The target is a DUF695 domain-containing protein from Sphingomonadaceae.

Target sequence: MTNSNDNSDQPDTPWTFATGEREGIPMLLRVLADPPTEAMQAELPTLVLIQWPFESEDGRMPEEHELAQMVAFEEALVDGMDMGGWGVCVAVLTFGGTREWRCFTPDAERFQEGINEALVGQPVYPLKFAVFDDPAWMALREVQDAIA

Starting antibody Fv, numbered sequentially along each chain: VH: QVQLQQSDAELVKPGASVKISCKASGYFFGTFIVHWAKQKPEQGLEWIGYIALWEDLLKYNEKFKGKATLTADKSSSTAYMQLNSLTSEDSAVYFCKRKQPNHWGQGTTLTVSS VL: DIQMTQSPASLSVSVGETVTITCRASENIDDQLAWYQQKQGKSPQLLVYAADHLFDGVPSRFSGSGSGTQYSLKINSLQSEDFGSYYCQHSYDVSLTFGGGTRLEIK

In silico complex, binder last:
């Protein structure tokens, strides 16, 4: 148990944090501690993977400047999702020169409109997108199983 | 929306240290950077530095290295700024804020009085 | 570091006048600039973000403009509640830098 109600007047941290490695290469994971209910998941059947490639020799994690840009991106992304109701970010994985955000959304069009609005006034970030149909939320379950 | 609640005003003696808190209230599904700024009475705002709430990420304005120490408690979603070796020049209102433009803390007034 | 130069430092004007406050960056900040109003004893309040986007609830007499290294805040037909201090702030490189501020006073 990494999060607690020691500060009973404060919200719990939203993430379960885990570290690991694959073939000697470090891996960092953040996973929602309290993911949406199954009823809410049924309304979000589309998986969007957002990937940010970075220079990583020997499994090196992002340098301070690039990490700051990744955090700024994530802040805009999740604030936009929360305000607009067009998605939820459930996991963040950093491994092998890529940081990946796993997001669920009602559909790709809603996601595209939402993220474009959320990034108004932001720099151009080096993002790659992949879209999948995942009504069973397997992309979250796989991460949860990996840290169990 | 996340709101930022700062600790109460402080009155301290020269040479002491003080620790100001900035608590994120509300449930938030991501990480973010908490910035700190100083404002002396009837003067402008001066950026002190930032710290991320759930990443190993912090940076100081060079002017404040050694004066300010930024930390965060992930379990309580709280950022802290400790100010060391206080002098009358440190008397000011200190703000925390998020990069999102409309998320400022209410400010913490520090008075350093001999 | 990106330097922000805000002018004028102070301005004495009458209700109903139109004012323009300027902010210059030492490098291109790609419209990543916000304008704030601050009343004495209060936190700054957002007026404009992304150089020219008016924040919800801010009166339409406020407007932002500019690009690259030069930015302006314009206040048409000043009202009595508009007196106070104004700041620009950039967020281009994650670090924050504020302009020196403009104190707007009743003439």
């Amino acid at each position: 148990m990494t999060n607690s109600n020691d500060n009973s007047d404060q919200p719990d941290t939203p993430w379960t944090f885990a570290t690991g490695e694959r073939e000697g290469i470090p891996m960092l994971l953040r996973v929602l501690a309290d993911p949406p209910t199954e009823a809410m998941q049924a309304e979000l059947p589309t998986l969007v993977l957002i990937q940010w490639p970075f220079e990583s020799e020997d499994g090196r994690m992002p340098e301070e400047h690039e990490l700051a840009q990744m955090v700024a991106f994530e802040e805009a992304l999740v604030d936009g999702m929360d305000m607009g109701g067009w998605g939820v970010c459930v996991a963040v994985l950093t491994f092998g020169g890529t940081r990946e955000w796993r997001c669920f959304t009602p559909d790709a069009e809603r996601f595209q409109e939402g993220i474009n609005e959320a990034l108004v006034g932001q720099p151009v970030y080096p993002l790659k997108f992949a879209v999948f149909d995942d009504p069973a939320w397997m992309a979250l379950r796989e991460v949860q199983d990996a840290i169990a | 929306q996340v709101q930022l609640q700062q600790s109460d005003a402080e009155l301290v003696k020269p040479g002491a240290s003080v620790k100001i808190s900035c608590k994120a209230s509300g449930y938030f599904f991501g990480t973010f950077i908490v910035h700190w700024a100083k404002q002396k009475p009837e003067q402008g705002l001066e950026w002190i530095g930032y710290i991320a709430l759930w990443e190993d990420l912090l940076k100081y304005n060079e002017k404040f290295k050694g004066k300010a120490t930024l930390t965060a408690d992930k379990s309580s979603s709280t950022a802290y700024m400790q100010l060391n070796s206080l002098t009358s020049e440190d008397s000011a209102v200190y703000f925390c804020k998020r990069k999102q433009p409309n998320h400022w803390g209410q400010g913490t007034t520090l008075t350093v009085s001999s | 570091d990106i330097q922000m130069t805000q002018s004028p430092a102070s301005l004495s004007v009458s209700v109903g006048e139109t004012v323009t406050i300027t902010c210059r960056a030492s490098e291109n900040i790609d419209d990543q600039l916000a304008w704030y109003q601050q009343k004495q004893g209060k936190s700054p309040q957002l007026l404009v973000y992304a150089a020219d986007h008016l924040f919800d609830g801010v009166p339409s007499r406020f407007s932002g403009s500019g690009s690259g290294t030069q930015y302006s805040l314009k206040i048409n037909s000043l009202q009595s509640e508009d007196f106070g201090s104004y700041y620009c702030q950039h967020s281009y490189d994650v670090s924050l830098t504020f302009g020196g501020g403009t104190r707007l006073e009743i003439k």

All structures and outcomes here come from computed models and their scores, with nothing measured at the bench.

What happens when the starting design takes on heavy F32→H and heavy K99→E?

Prediction: The mutant scores far below the parent sequence, meaning the best design so far. Heavy F32 rests against target E75, which heavy K99 only grazes. The mutant cannot be placed reliably, but swapping a positive charge for a negative one near that glutamate may cause repulsion.

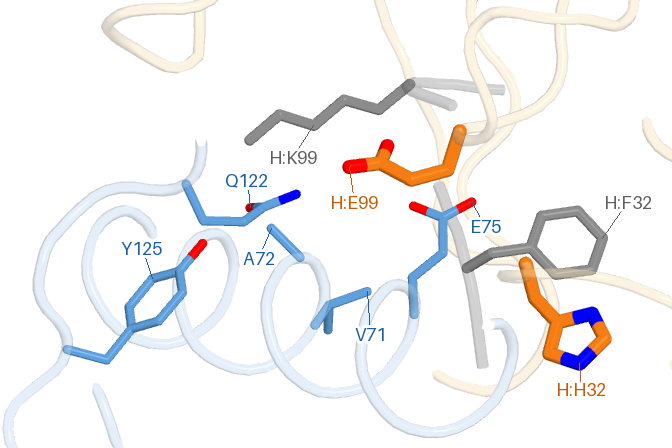
Heavy F32→H and K99→E, overlaid on the parent pose near target E75 and Q122, with old side chains gray, new ones orange and target residues blue. Here and below, any dashes link polar atoms that lie close in one sampled model; only those that persist from model to model count as bonds in the text.

How does heavy F28→H fare alongside light A50→K?

Prediction: It is greatly inferior by the score. Heavy F28 brushes target P14, and light A50 brushes target V120 and G121. Lysine may be too long and charged for that spot, though there is no trustworthy mutant structure to check.

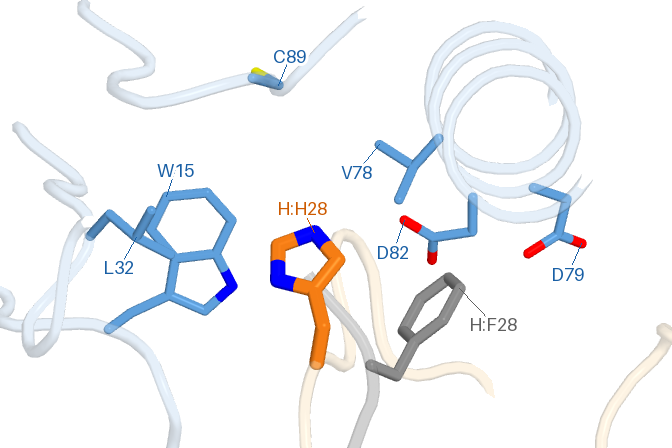
Heavy F28→H, with target W15, L32 and V78.

What about heavy G30→E with heavy I33→K?

Prediction: The pair is expected to reduce affinity sharply, and its position on the target is uncertain. Heavy I33 makes a hydrophobic contact with target V71, while heavy G30 lies near target W15, E74 and V78. Either new charge could be unwelcome, the lysine against a valine or the glutamate beside another acid.

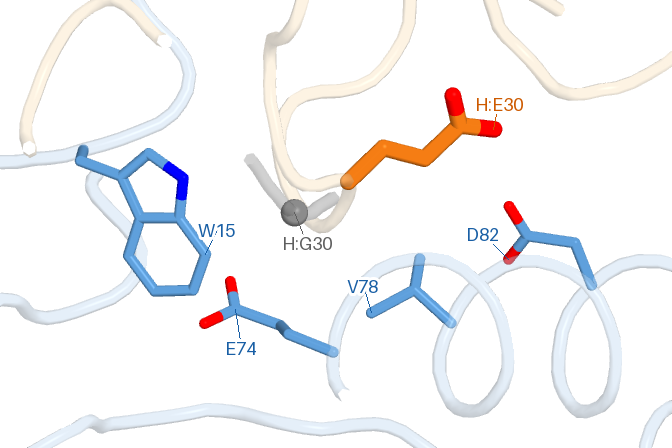
Heavy G30→E, with target W15, E74 and V78.

Where do heavy I33→Y and light D93→A land?

Prediction: Far below the parent sequence, with no dependable model of the complex. Light D93 hardly meets target Q69, so it has little contact to lose. Tyrosine may be too bulky where heavy I33 fits against target V71, but the two effects cannot be separated.

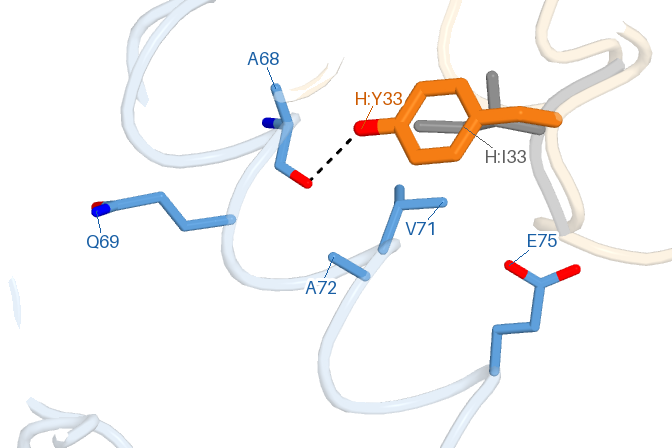
Heavy I33→Y, with target A68, V71 and A72.

What follows from heavy G26→L and heavy Y50→R?

Prediction: A large loss of affinity is expected. Heavy G26 has no consistent contact with the target, and heavy Y50 only skims target E64 and A68. These sparse contacts do not explain the result, and the mutant's placement is unresolved.

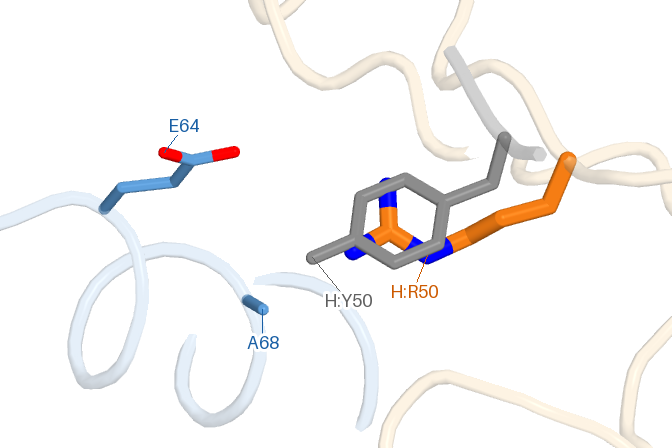
Heavy Y50→R, with target E64 and A68.

How do heavy G30→N and heavy E55→I compare with the parent sequence?

Prediction: They score far below it and yield no convincing complex. Heavy E55 forms salt bridges with target R30 and R99 while lying against target L67 and V71. Isoleucine could suit the hydrophobic pair but cannot pair with the arginines, which plausibly contributes to the drop.

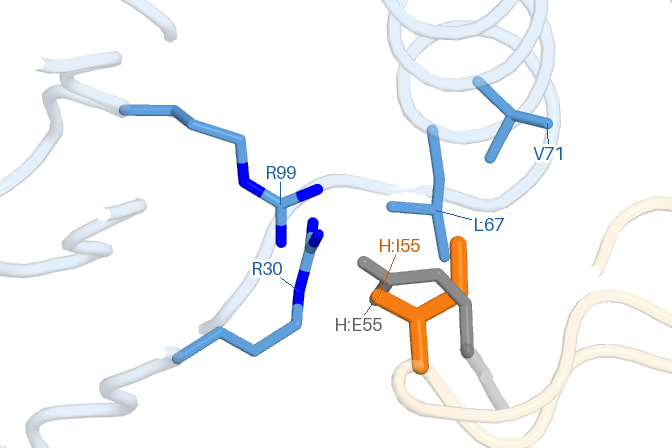
Heavy E55→I, with target R30, L67, V71 and R99.

What is the effect of heavy F28→L plus light Y92→P?

Prediction: This mutant is far inferior by the score. Both original contacts are faint, heavy F28 with target P14 and light Y92 with target P123. Proline restricts the backbone and might distort CDR-L3, although that is a guess without a reliable mutant structure.

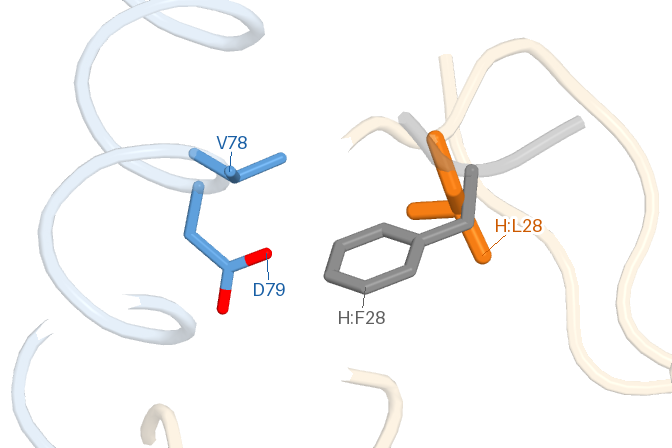
Heavy F28→L, with target V78 and D79.

And heavy L58→G together with light D93→Y?

Prediction: These mutations are expected to reduce affinity greatly, leaving the binding geometry uncertain. Heavy L58 just reaches target E64, as light D93 does target Q69. Such marginal contacts offer no clear explanation.

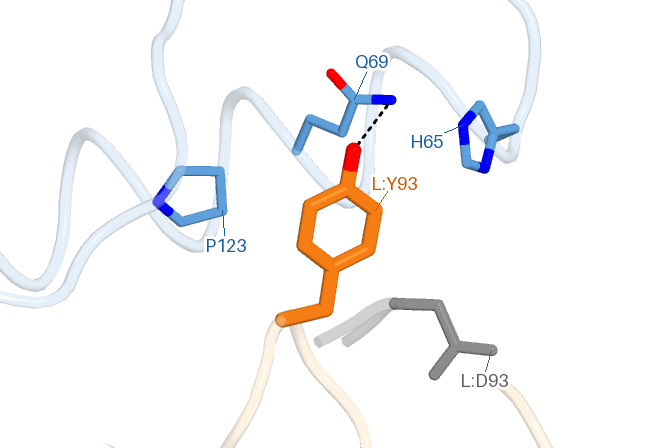
Light D93→Y, with target H65, Q69 and P123.

What comes of heavy Q100→N and light Q32→L?

Prediction: The mutant scores above the parent sequence and takes its place. Light L32 keeps the glutamine's contacts with target G121 and P123 and adds target Q122. The shorter heavy N100 eases away from target E75, only grazing it and D79. Elsewhere, light Y49 now meets target V120, and light V94 meets target Q69. Leucine may suit the largely nonpolar target loop, though neither mutation is tested alone.

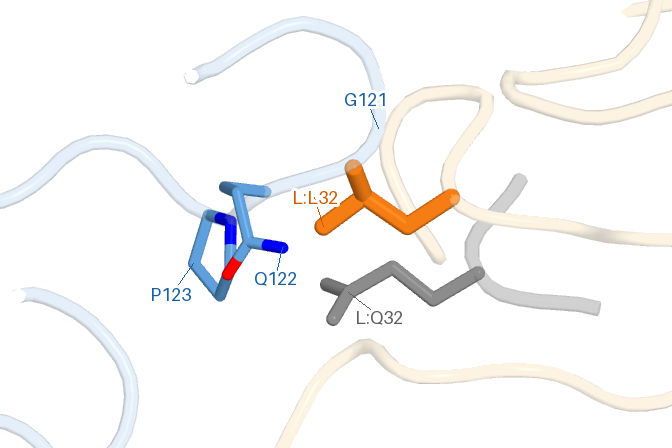
Light Q32→L, with target G121, Q122 and P123.

How does the updated parent sequence respond to heavy T31→P and heavy E55→L?

Prediction: The mutant scores far below it, with no credible placement. The backbone of heavy T31 hydrogen bonds to target E74, an arrangement that proline, rigid and lacking an amide hydrogen, could disrupt. Leucine at heavy 55 also gives up the charge that pairs with target R30 and R99.

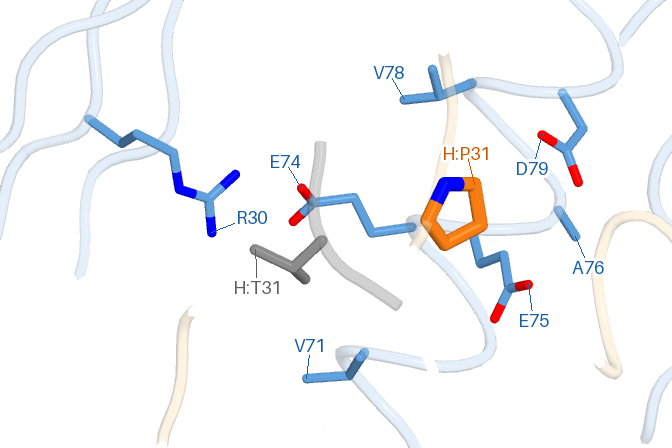
Heavy T31→P, overlaid on the parent pose near target V71, E74 and E75.

What do heavy F29→L and light V94→I do?

Prediction: They are expected to reduce affinity. In the current parent sequence, heavy F29 nestles against target W15, C89, A91 and V92, whereas leucine makes only glancing contacts around target W15. Light I94 keeps target A68 but loses Q69. Heavy I33 also loses target A68, and heavy L57 loses target V71, suggesting that conservative swaps can loosen the wider interface.

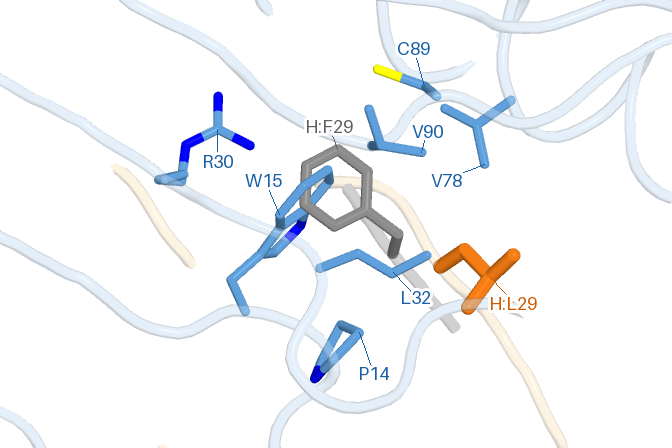
Heavy F29→L, with target P14, W15, L32 and V78.

Where does heavy E55→D with light Y49→W rank?

Prediction: It is greatly inferior by the score, and no reliable complex emerges. Aspartate keeps the charge but is one carbon shorter, so it may struggle to reach target R30 and R99. Tryptophan could equally crowd target V120, where the framework residue light Y49 rests.

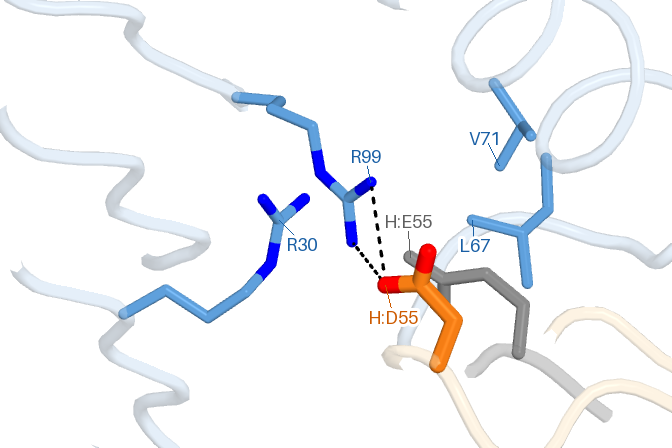
Heavy E55→D, with target R30, L67, V71 and R99.

How about heavy W54→F combined with heavy N100→Y?

Prediction: The combination scores below the parent sequence. The smaller ring at heavy 54 trades target T13 and W15 for F17. Heavy Y100 leans on target A76, where asparagine only grazes nearby residues, and heavy R98 loses its salt bridge to target D79. The new packing apparently does not repay the losses.

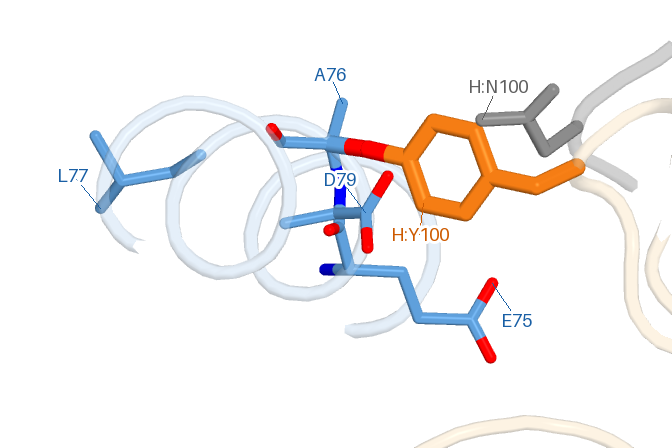
Heavy N100→Y, with target E75, A76 and D79.

What changes with heavy G30→F and light Y92→R?

Prediction: The mutant is inferior by the score. Heavy F30 presses against target P14, W15, L32 and V78, far more than glycine can, while light 92 still only brushes target P123. However, heavy T31 loses its hydrogen bond to target E74, heavy I33 trades target A68 for A72, and heavy L57 loses target V71. The ring may win its contacts by displacing its neighbors.

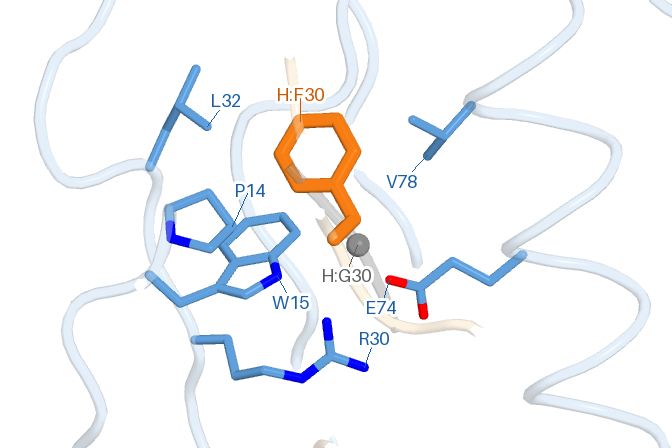
Heavy G30→F, with target P14, W15, L32 and V78.

How do heavy F29→S and light S91→N fare?

Prediction: They are expected to enhance affinity, and both join the parent sequence. Heavy S29 exchanges the ring's hydrophobic packing for a backbone hydrogen bond to target W15. Light N91 hydrogen bonds to the backbone of target G121, which serine scarcely reaches. Heavy T31 gains packing against target E74, while heavy W54 loses target W15. The new bonds may outweigh the lost packing, though neither mutation can be credited alone.

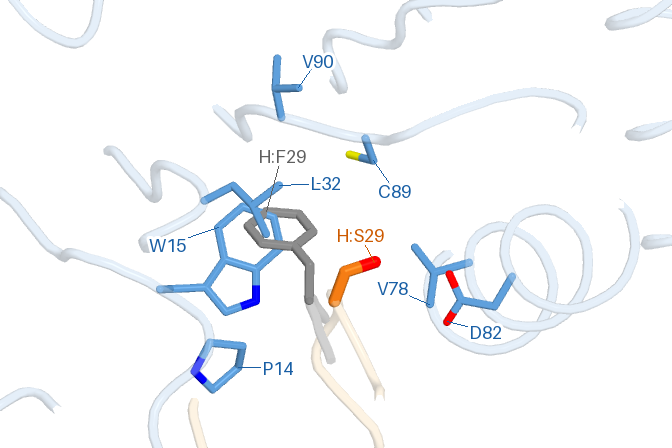
Heavy F29→S, with target P14, W15 and L32.

What results from heavy L57→E and light N91→F?

Prediction: The mutant scores far below the parent sequence and cannot be positioned with confidence. Heavy L57 lies along target E64, L67, A68 and V71, a mostly hydrophobic patch whose one acid probably repels glutamate. Phenylalanine at light 91 also lacks the side-chain amide that bonds to target G121.

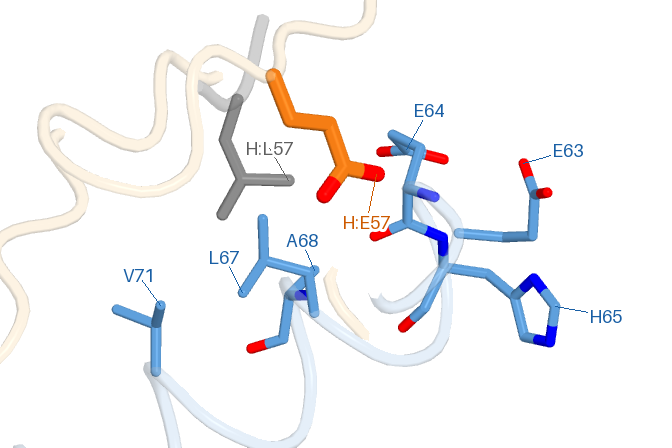
Heavy L57→E, overlaid on the parent pose near target E64, L67, A68 and V71.

The best design overall carries heavy F29→S, heavy Q100→N, light Q32→L and light S91→N. It scores far above the starting design, and its interface is predicted with confidence.

Final sequence: VH: QVQLQQSDAELVKPGASVKISCKASGYFSGTFIVHWAKQKPEQGLEWIGYIALWEDLLKYNEKFKGKATLTADKSSSTAYMQLNSLTSEDSAVYFCKRKNPNHWGQGTTLTVSS VL: DIQMTQSPASLSVSVGETVTITCRASENIDDLLAWYQQKQGKSPQLLVYAADHLFDGVPSRFSGSGSGTQYSLKINSLQSEDFGSYYCQHNYDVSLTFGGGTRLEIK

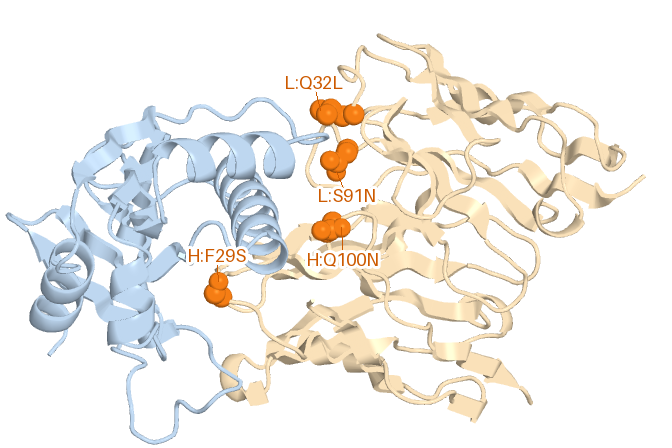
The whole final complex, with the target pale blue, the binder pale orange and the side chains that differ from the start as orange spheres.

Against this target, the predictions favor a heavy chain that covers the helical surface around target L67, A68 and V71 with aliphatic side chains, as heavy I33 and L57 do. Beside them, they favor glutamate at heavy 55 to pair with target R30 and R99. In CDR-H1, heavy S29 and T31 supply backbone hydrogen bonds to target W15 and E74, with glycine kept between them. Aromatic rings at heavy 28, 32 and 54 pack around target P14, F17 and E75.

On the light chain, the predictions favor a close fit to the target loop from V120 to P123: leucine at light 32, a hydrogen-bonding asparagine at light 91, and light Y49 and H53 against target V120. A compact light V94 covers target A68 and Q69.

The changes to avoid appear to be charge at heavy 33 or 57, extra bulk at heavy 30 or 33, a shorter or uncharged residue at heavy 55, and proline at heavy 31 or light 92. Because every mutant carries two mutations, these preferences are inferences from pairs, firmest where different substitutions at one position point the same way.